# Mutating a minibinder against a phospholipid methyltransferase

The target is a phospholipid methyltransferase from Thermoflavimicrobium daqui.

Target sequence: MQNVGLFSQEGLIILVNSLKQRLIFLSRFLYSPKTIGSITPSSKHLVHALMNPIPWHNLKSIVELGSGTGIVTHEILQRAPSDCHVVLFEQDQALRQYLHHRYPHISLFSDAQYLTQKLKQLQLKQVDCIVSCLPLTNFHPSLRADILNEIQNALTPNGLYIQYQYSLHLKKWLEVRFSSVNIRFIPLNIPPSFIFICKNFIQ

Starting binder: DDDDDDDDDDDRRERRFRALIREVIKVLARAENKDQADEVIRLLVEVMREAGFSSRFVRITEMALRSYAYSLLTGNKLDIDDDD

The two are predicted to dock like this:
């Protein structure tokens, strides 16, 4: 079925006008719009989307990169088996001090570039799962590659890597490093976002 | 209590923003080319700016929705999790 030029132009106008009326409706309810604009990207929708793919029952080890204020960290600790090794990385010193106060017995490091080195210090050669909220698309490409290589090397065979992002820019970067990359769009997160679910090679 | 009213207002604003995003996604799913998708996203950006959303939040929302729309147009269907 072919759209003619008339239909495509008029169809676009109809779509835009319908959206415009609904957007005008929205604008009347936004008294303090700056409060929405300051909403962090760690909503319940994002947290559940990050947590649901993880095989918690048999999980023996998990690393979180970019723990921030510990919103995802809290959910990991609620779901991980009691004998699961949980390791956190957060580069900001003030946030690390906050995390250490909240979770004084959880291993906490700063720089994801040394991921495999720090795991070796813990006598963890590889881990089952890595969850990352690092803004990898904002990093210089050489740093991005280094961190992604560290992640790949730190995962067990068939290990799971879950990455949160606001765009699909990382797709090709991940596809060349992992055996599978499944992407899920989480539109009801504020703001809308993507989750990359990556499996390491078996061999 | 006034503090309770503030929390209710934030919840209400979030629900309305999510309802807007759901509507934008429905329209984007019907876009047949990049020009149509870009026009829908441009309108959303315009309205968000007029409503006073921060420039950073608008750019992030635009980037996510444009990425999604272009993926649909290129045949790379993504899983979508639009559950509340």
């Amino acid at each position: 079925m072919q759209n003619v030029g008339l239909f495509s132009q008029e169809g676009l106008i109809i779509l835009v006008n319908s959206l415009k009326q609904r957007l005008i409706f929205l604008s009347r309810f936004l008294y303090s719009p700056k409060t929405i604009g300051s909403i962090t990207p760690s909503s319940k929708h994002l947290v559940h989307a990050l947590m649901n793919p993880i095989p918690w029952h048999n999980l023996k080890s998990i690393v979180e990169l970019g723990s921030g204020t510990g919103i995802v960290t809290h959910e990991i600790l609620q779901r991980a088996p009691s004998d699961c090794h949980v390791v956190l990385f957060e580069q900001d010193q003030a946030l690390r001090q906050y995390l250490h106060h909240r979770y004084p017995h959880i291993s906490l490091f700063s720089d994801a570039q040394y991921l495999t080195q720090k795991l070796k210090q813990l006598q963890l050669k590889q881990v089952d799962c890595i969850v990352s909220c690092l803004p990898l698309t904002n990093f210089h490409p050489s740093l991005r590659a280094d961190i992604l290589n560290e992640i790949q090397n730190a995962l067990t065979p068939n290990g799971l890597y879950i990455q949160y992002q606001y765009s699909l820019h990382l797709k090709k970067w991940l596809e060349v490093r992992f055996s599978s990359v499944n992407i899920r769009f989480i539109p009801l997160n504020i703001p809308p976002s993507f989750i990359f679910i990556c499996k390491n090679f078996i061999q | 209590d006034d503090d309770d009213d503030d929390d209710d207002d934030d919840d209400r604003r979030e629900r309305r923003f999510r309802a807007l995003i759901r509507e934008v996604i429905k329209v984007l799913a019907r876009a047949e080319n990049k020009d149509q998708a870009d026009e829908v996203i441009r309108l959303l950006v315009e309205v968000m700016r007029e409503a006073g959303f921060s420039s950073r939040f608008v750019r992030i929302t635009e980037m996510a929705l444009r990425s999604y729309a272009y993926s649909l147009l290129t045949g790379n269907k993504l899983d979508i999790d639009d559950d509340d």

All structures and effects on binding described here are computed, not measured, and reflect how a model judged each predicted interface.

## The helical core

The binder mutant I21N+F53W scored far below the starting design, which remained the baseline. I21 had packed on the target's P187 and P192, whereas asparagine kept only a hydrogen bond to the P187 backbone. In the loop after helix 2, W53 still touched target I36 but lost L30. Either loss of nonpolar contact could have been costly.

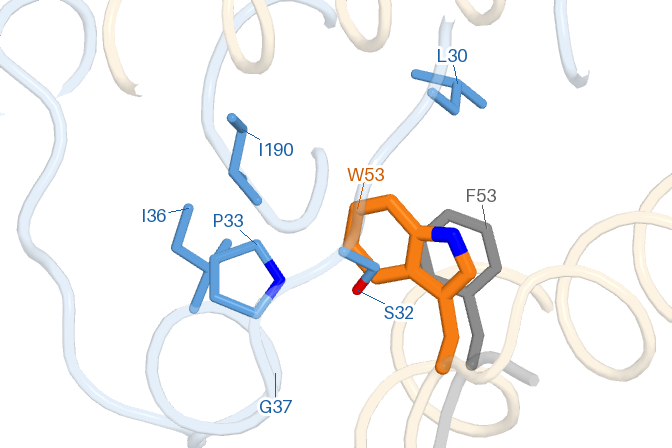
F53W near target L30, I36 and I190, with the old side chain gray, the new one orange and target residues blue. These views use one predicted model apiece and draw its polar contacts as dashes; some don't hold up in repeat predictions, and the text doesn't count them.

R18W+L43D was predicted to be strongly deleterious. Tryptophan preserved R18's packing on target H45, L188 and I190, but not its hydrogen bond to H45. On helix 2, L43 had lain against target V16, L19, K20 and L23, and aspartate reached only K20. A charge probably suited this largely hydrophobic patch poorly, despite a new salt bridge from binder E46 to K20.

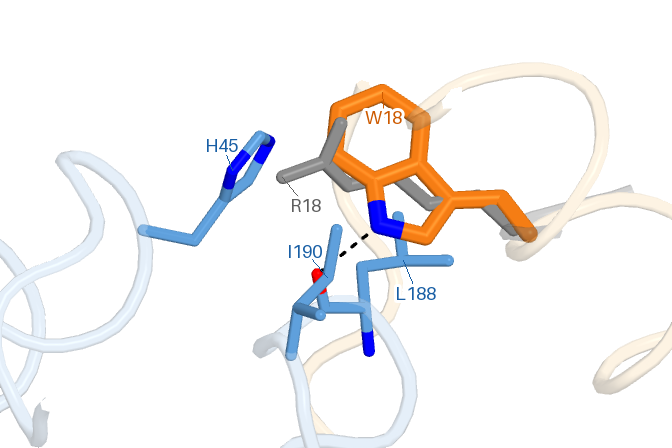
R18W beside target H45, L188 and I190.

R16V+F57L ranked higher and became the baseline. On helix 1, valine kept the contact with target F29 and added L30. On helix 3, leucine traded target I36 and G37 for I39 while holding I190 and P191. Compact aliphatic side chains may fit these nonpolar surfaces better, although neither mutation was tested alone.

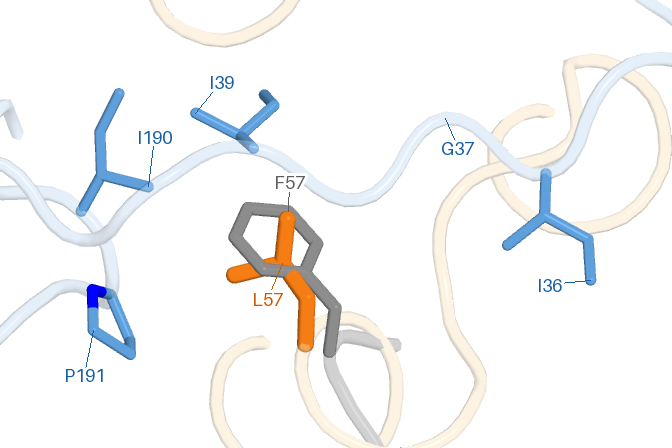
F57L among target I36, G37, I39, I190 and P191.

E39L+T61I scored below this new baseline. Binder residue 39 shifted from target V16 to L12, and I61 added P191 to the P192 contact that threonine had made. Meanwhile, binder F17 lost target P192 and A19 lost L26, so the added hydrophobic surface may have displaced existing packing.

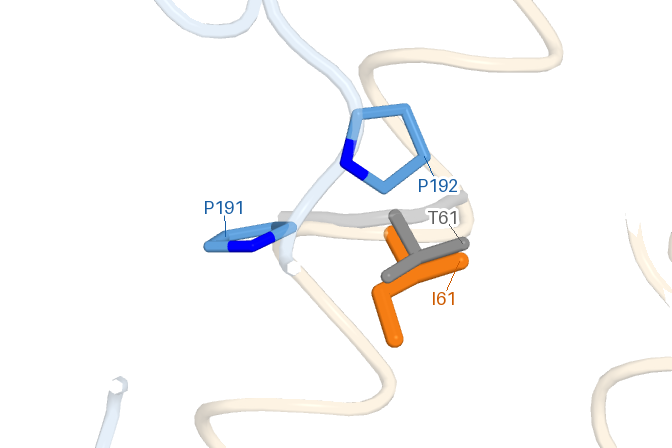
T61I next to target P191 and P192.

R13H+A19Y, both on helix 1, also ranked lower. Histidine retained target L30 and I39 and added I36, while tyrosine lay on L26 as alanine had. Farther along, binder V24 and V27 lost target L23 and L15, respectively, hinting that the helix sat differently.

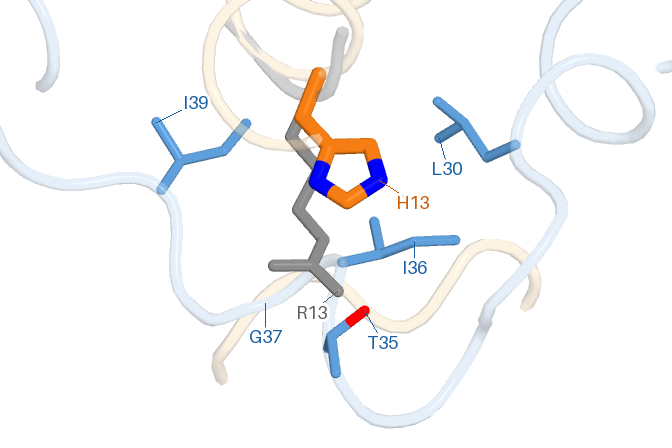
R13H with target L30, I36 and I39.

## Helix 2 and the binder's two ends

E50S+L78T was predicted to be neutral and was not kept. Binder position 50 made no lasting target contact in either form. In the C-terminal tail, threonine gave up leucine's contact with target L168, kept I183 and F194, and added R184 and F185, apparently an even exchange.

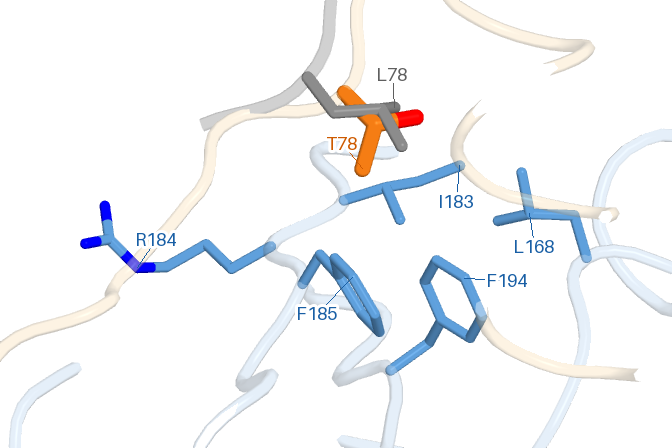
L78T near target L168, I183, R184, F185 and F194.

The single mutation A51N was predicted to be beneficial and was carried forward. At the end of helix 2, alanine had only grazed target S27 and L30, whereas the longer asparagine packed on L30. The gain may also have come from the binder's N-terminal end, where D5 formed a salt bridge with target K34, D9 a hydrogen bond with S32, and R12 one with the Y31 backbone.

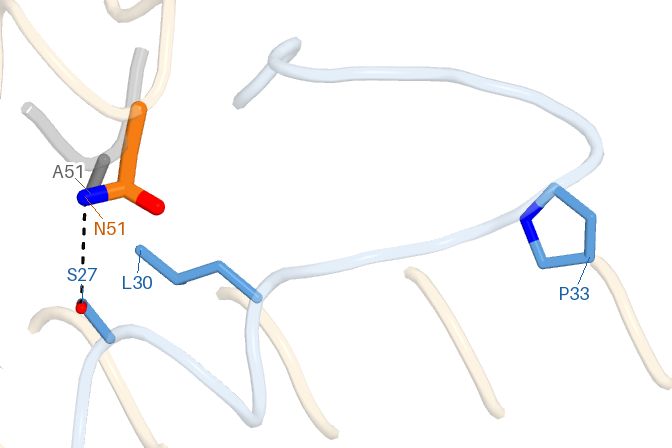
A51N beside target S27, L30 and P33.

N51I+D81Y ranked far lower than the N51 baseline. Isoleucine touched target S27 instead of L30. In the tail, tyrosine kept the backbone hydrogen bond to target F185 and the packing on I186, but left R184 for H48 and A49. Binder D9 and R12 also lost their new hydrogen bonds. Removing an acid near R184 may have hurt, though the two mutations cannot be separated.

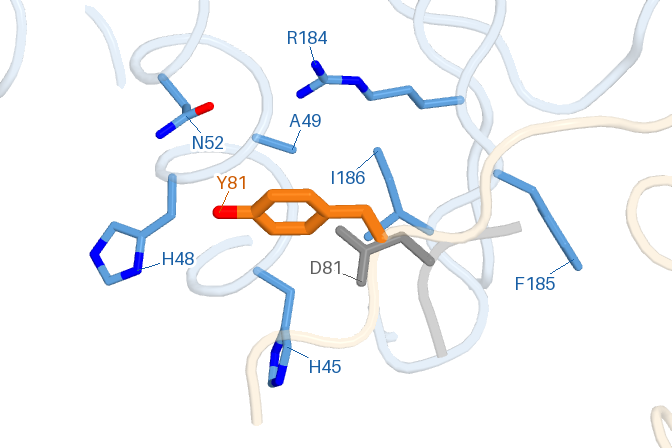
D81Y with target H48, A49, R184, F185 and I186.

With D9K+L44A, the binder scored below the baseline. K9 lost the hydrogen bond to target S32, and A44 lost leucine's marginal contact with L23. The salt bridge from binder D5 to target K34 and R12's hydrogen bonds to the target backbone disappeared too. Reversing a charge near K34 plausibly unsettled this polar cluster.

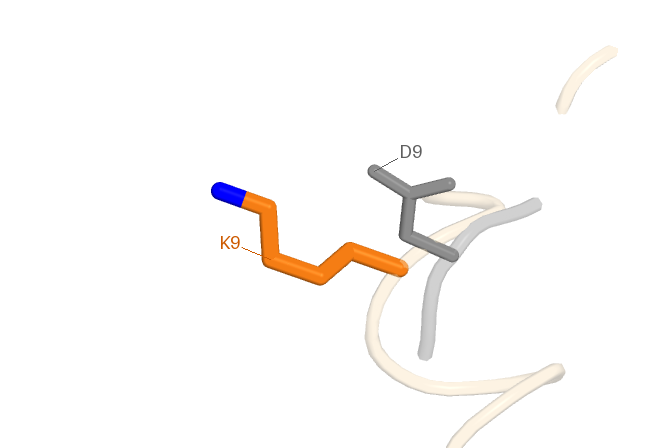
D9K, with the old binder laid onto the new pose and no target residue near enough to draw.

E14K+L78V scored above the baseline and replaced it. E14 had packed only on target I190; lysine also reached T40 and S42, hydrogen bonding to T40. Binder D10, a helical turn away, gained hydrogen bonds to T40 as well. In the tail, valine touched target I183 and F194, where leucine had by then held only I183. Both the polar network and the tail packing could have contributed.

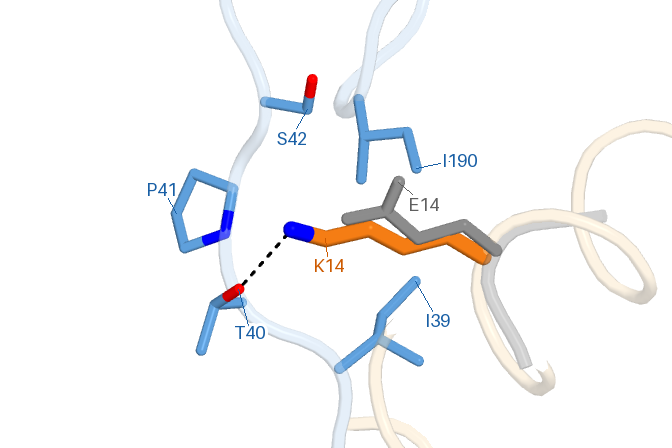
E14K beside target T40, S42 and I190.

## The rim and the strand pairing

D2E+E32N left the ranking essentially unchanged and was not adopted. Neither acid at binder position 2 engaged the target steadily. Loop residue 32 went from brushing target G5 and S8 to brushing L6 and F7, so little seemed to depend on either position.

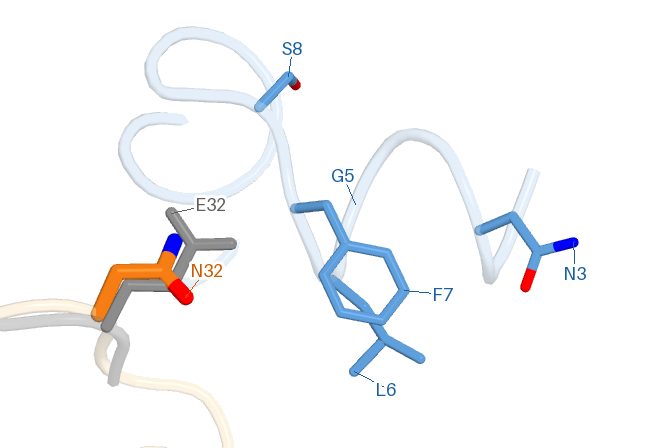
E32N near target G5, L6, F7 and S8.

D79N was likewise predicted to be neutral, and the baseline stayed. Both residues packed on target R184 and formed backbone hydrogen bonds with I183 and F185. Such strand-like pairing uses main-chain atoms, which probably explains why the charge was dispensable.

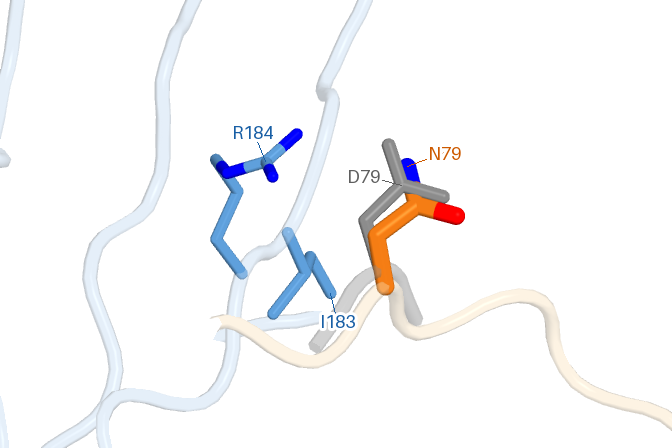
D79N alongside target I183 and R184.

K77R ranked level with the baseline and was set aside. Lysine and arginine carry the same charge, and each made only glancing contact with target I183.

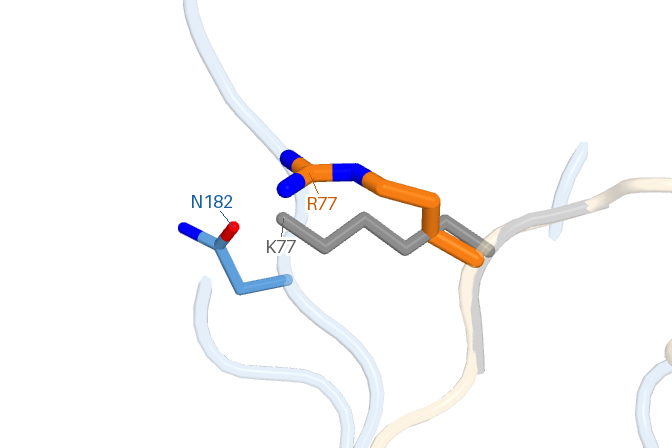
K77R near target N182.

## Helix 1 arginines and the face of helix 3

R13Y+R18Y scored far below the baseline. R13 had packed on target L30, G37 and I39 and hydrogen bonded to the S38 backbone, whereas tyrosine touched only I36. Y18 stayed on target L188 and I190 but lost R18's packing on H45 and its hydrogen bond to S42. Binder D5, D9 and D10 also lost polar contacts. Rigid rings may be unable to reach partners that flexible arginines can.

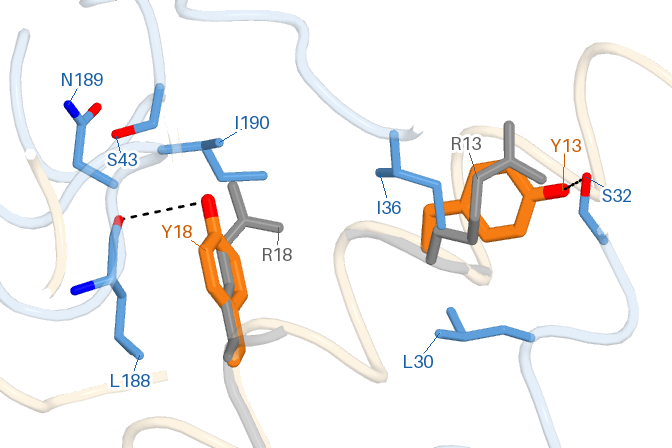
R13Y+R18Y with target L30, I36, L188, N189 and I190.

R13A+M63L was predicted to be neutral and was not retained. Alanine kept only target I39, while leucine on helix 3 packed on Y166 and S167 just as methionine had. Binder D5, D9 and R12 lost polar contacts, and D81 gained a salt bridge to target R184. Neither R13 nor the N-terminal cluster therefore looked essential. The earlier penalties with histidine or tyrosine at position 13 may have reflected ring shape or the accompanying mutations.

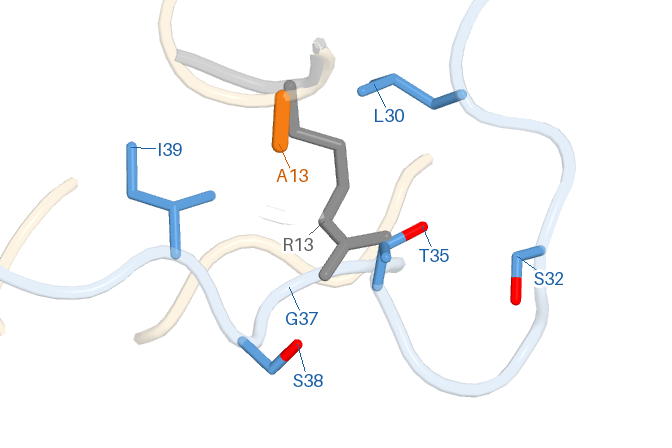
R13A with target L30, G37, S38 and I39.

## What this target favors

The best design carried E14K+R16V+A51N+F57L+L78V. It ranked far higher than the start, and its interface was predicted with confidence.

Final binder: DDDDDDDDDDDRRKRVFRALIREVIKVLARAENKDQADEVIRLLVEVMRENGFSSRLVRITEMALRSYAYSLLTGNKVDIDDDD

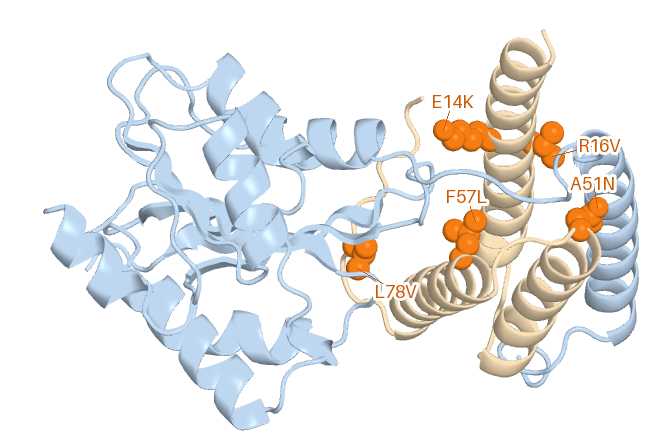
The final complex, with the target pale blue, the binder pale orange and the mutated side chains as orange spheres.

The predictions favored a broad hydrophobic core. Binder V16, L20, V24, V27, V47 and F53 covered the target's L15 to L30 stretch, with L43 against K20. F17, I21, I25, L57, I60, A64 and Y68 covered target Y166, F185, P187 and I190 to P192. Modest aliphatic side chains were preferred at binder positions 16, 57 and 78, each as part of a double mutant. Only asparagine at 51 showed a predicted benefit on its own.

Around this core, the predictions favored long, basic side chains at binder positions 14 and 18, reaching target T40 and S42, and a tail whose D79 and D81 backbone paired with target I183 and F185. Binder positions 2, 32, 50, 63, 77 and 79 tolerated the substitutions tried.

The changes to avoid, all inferred from double mutants, were chiefly polar or charged residues at binder positions 21 and 43, aromatic rings at 13 and 18, and lysine at 9. Extra hydrophobic bulk at 19, 39, 51, 53, 61 or 81 also appeared only in mutants that ranked lower.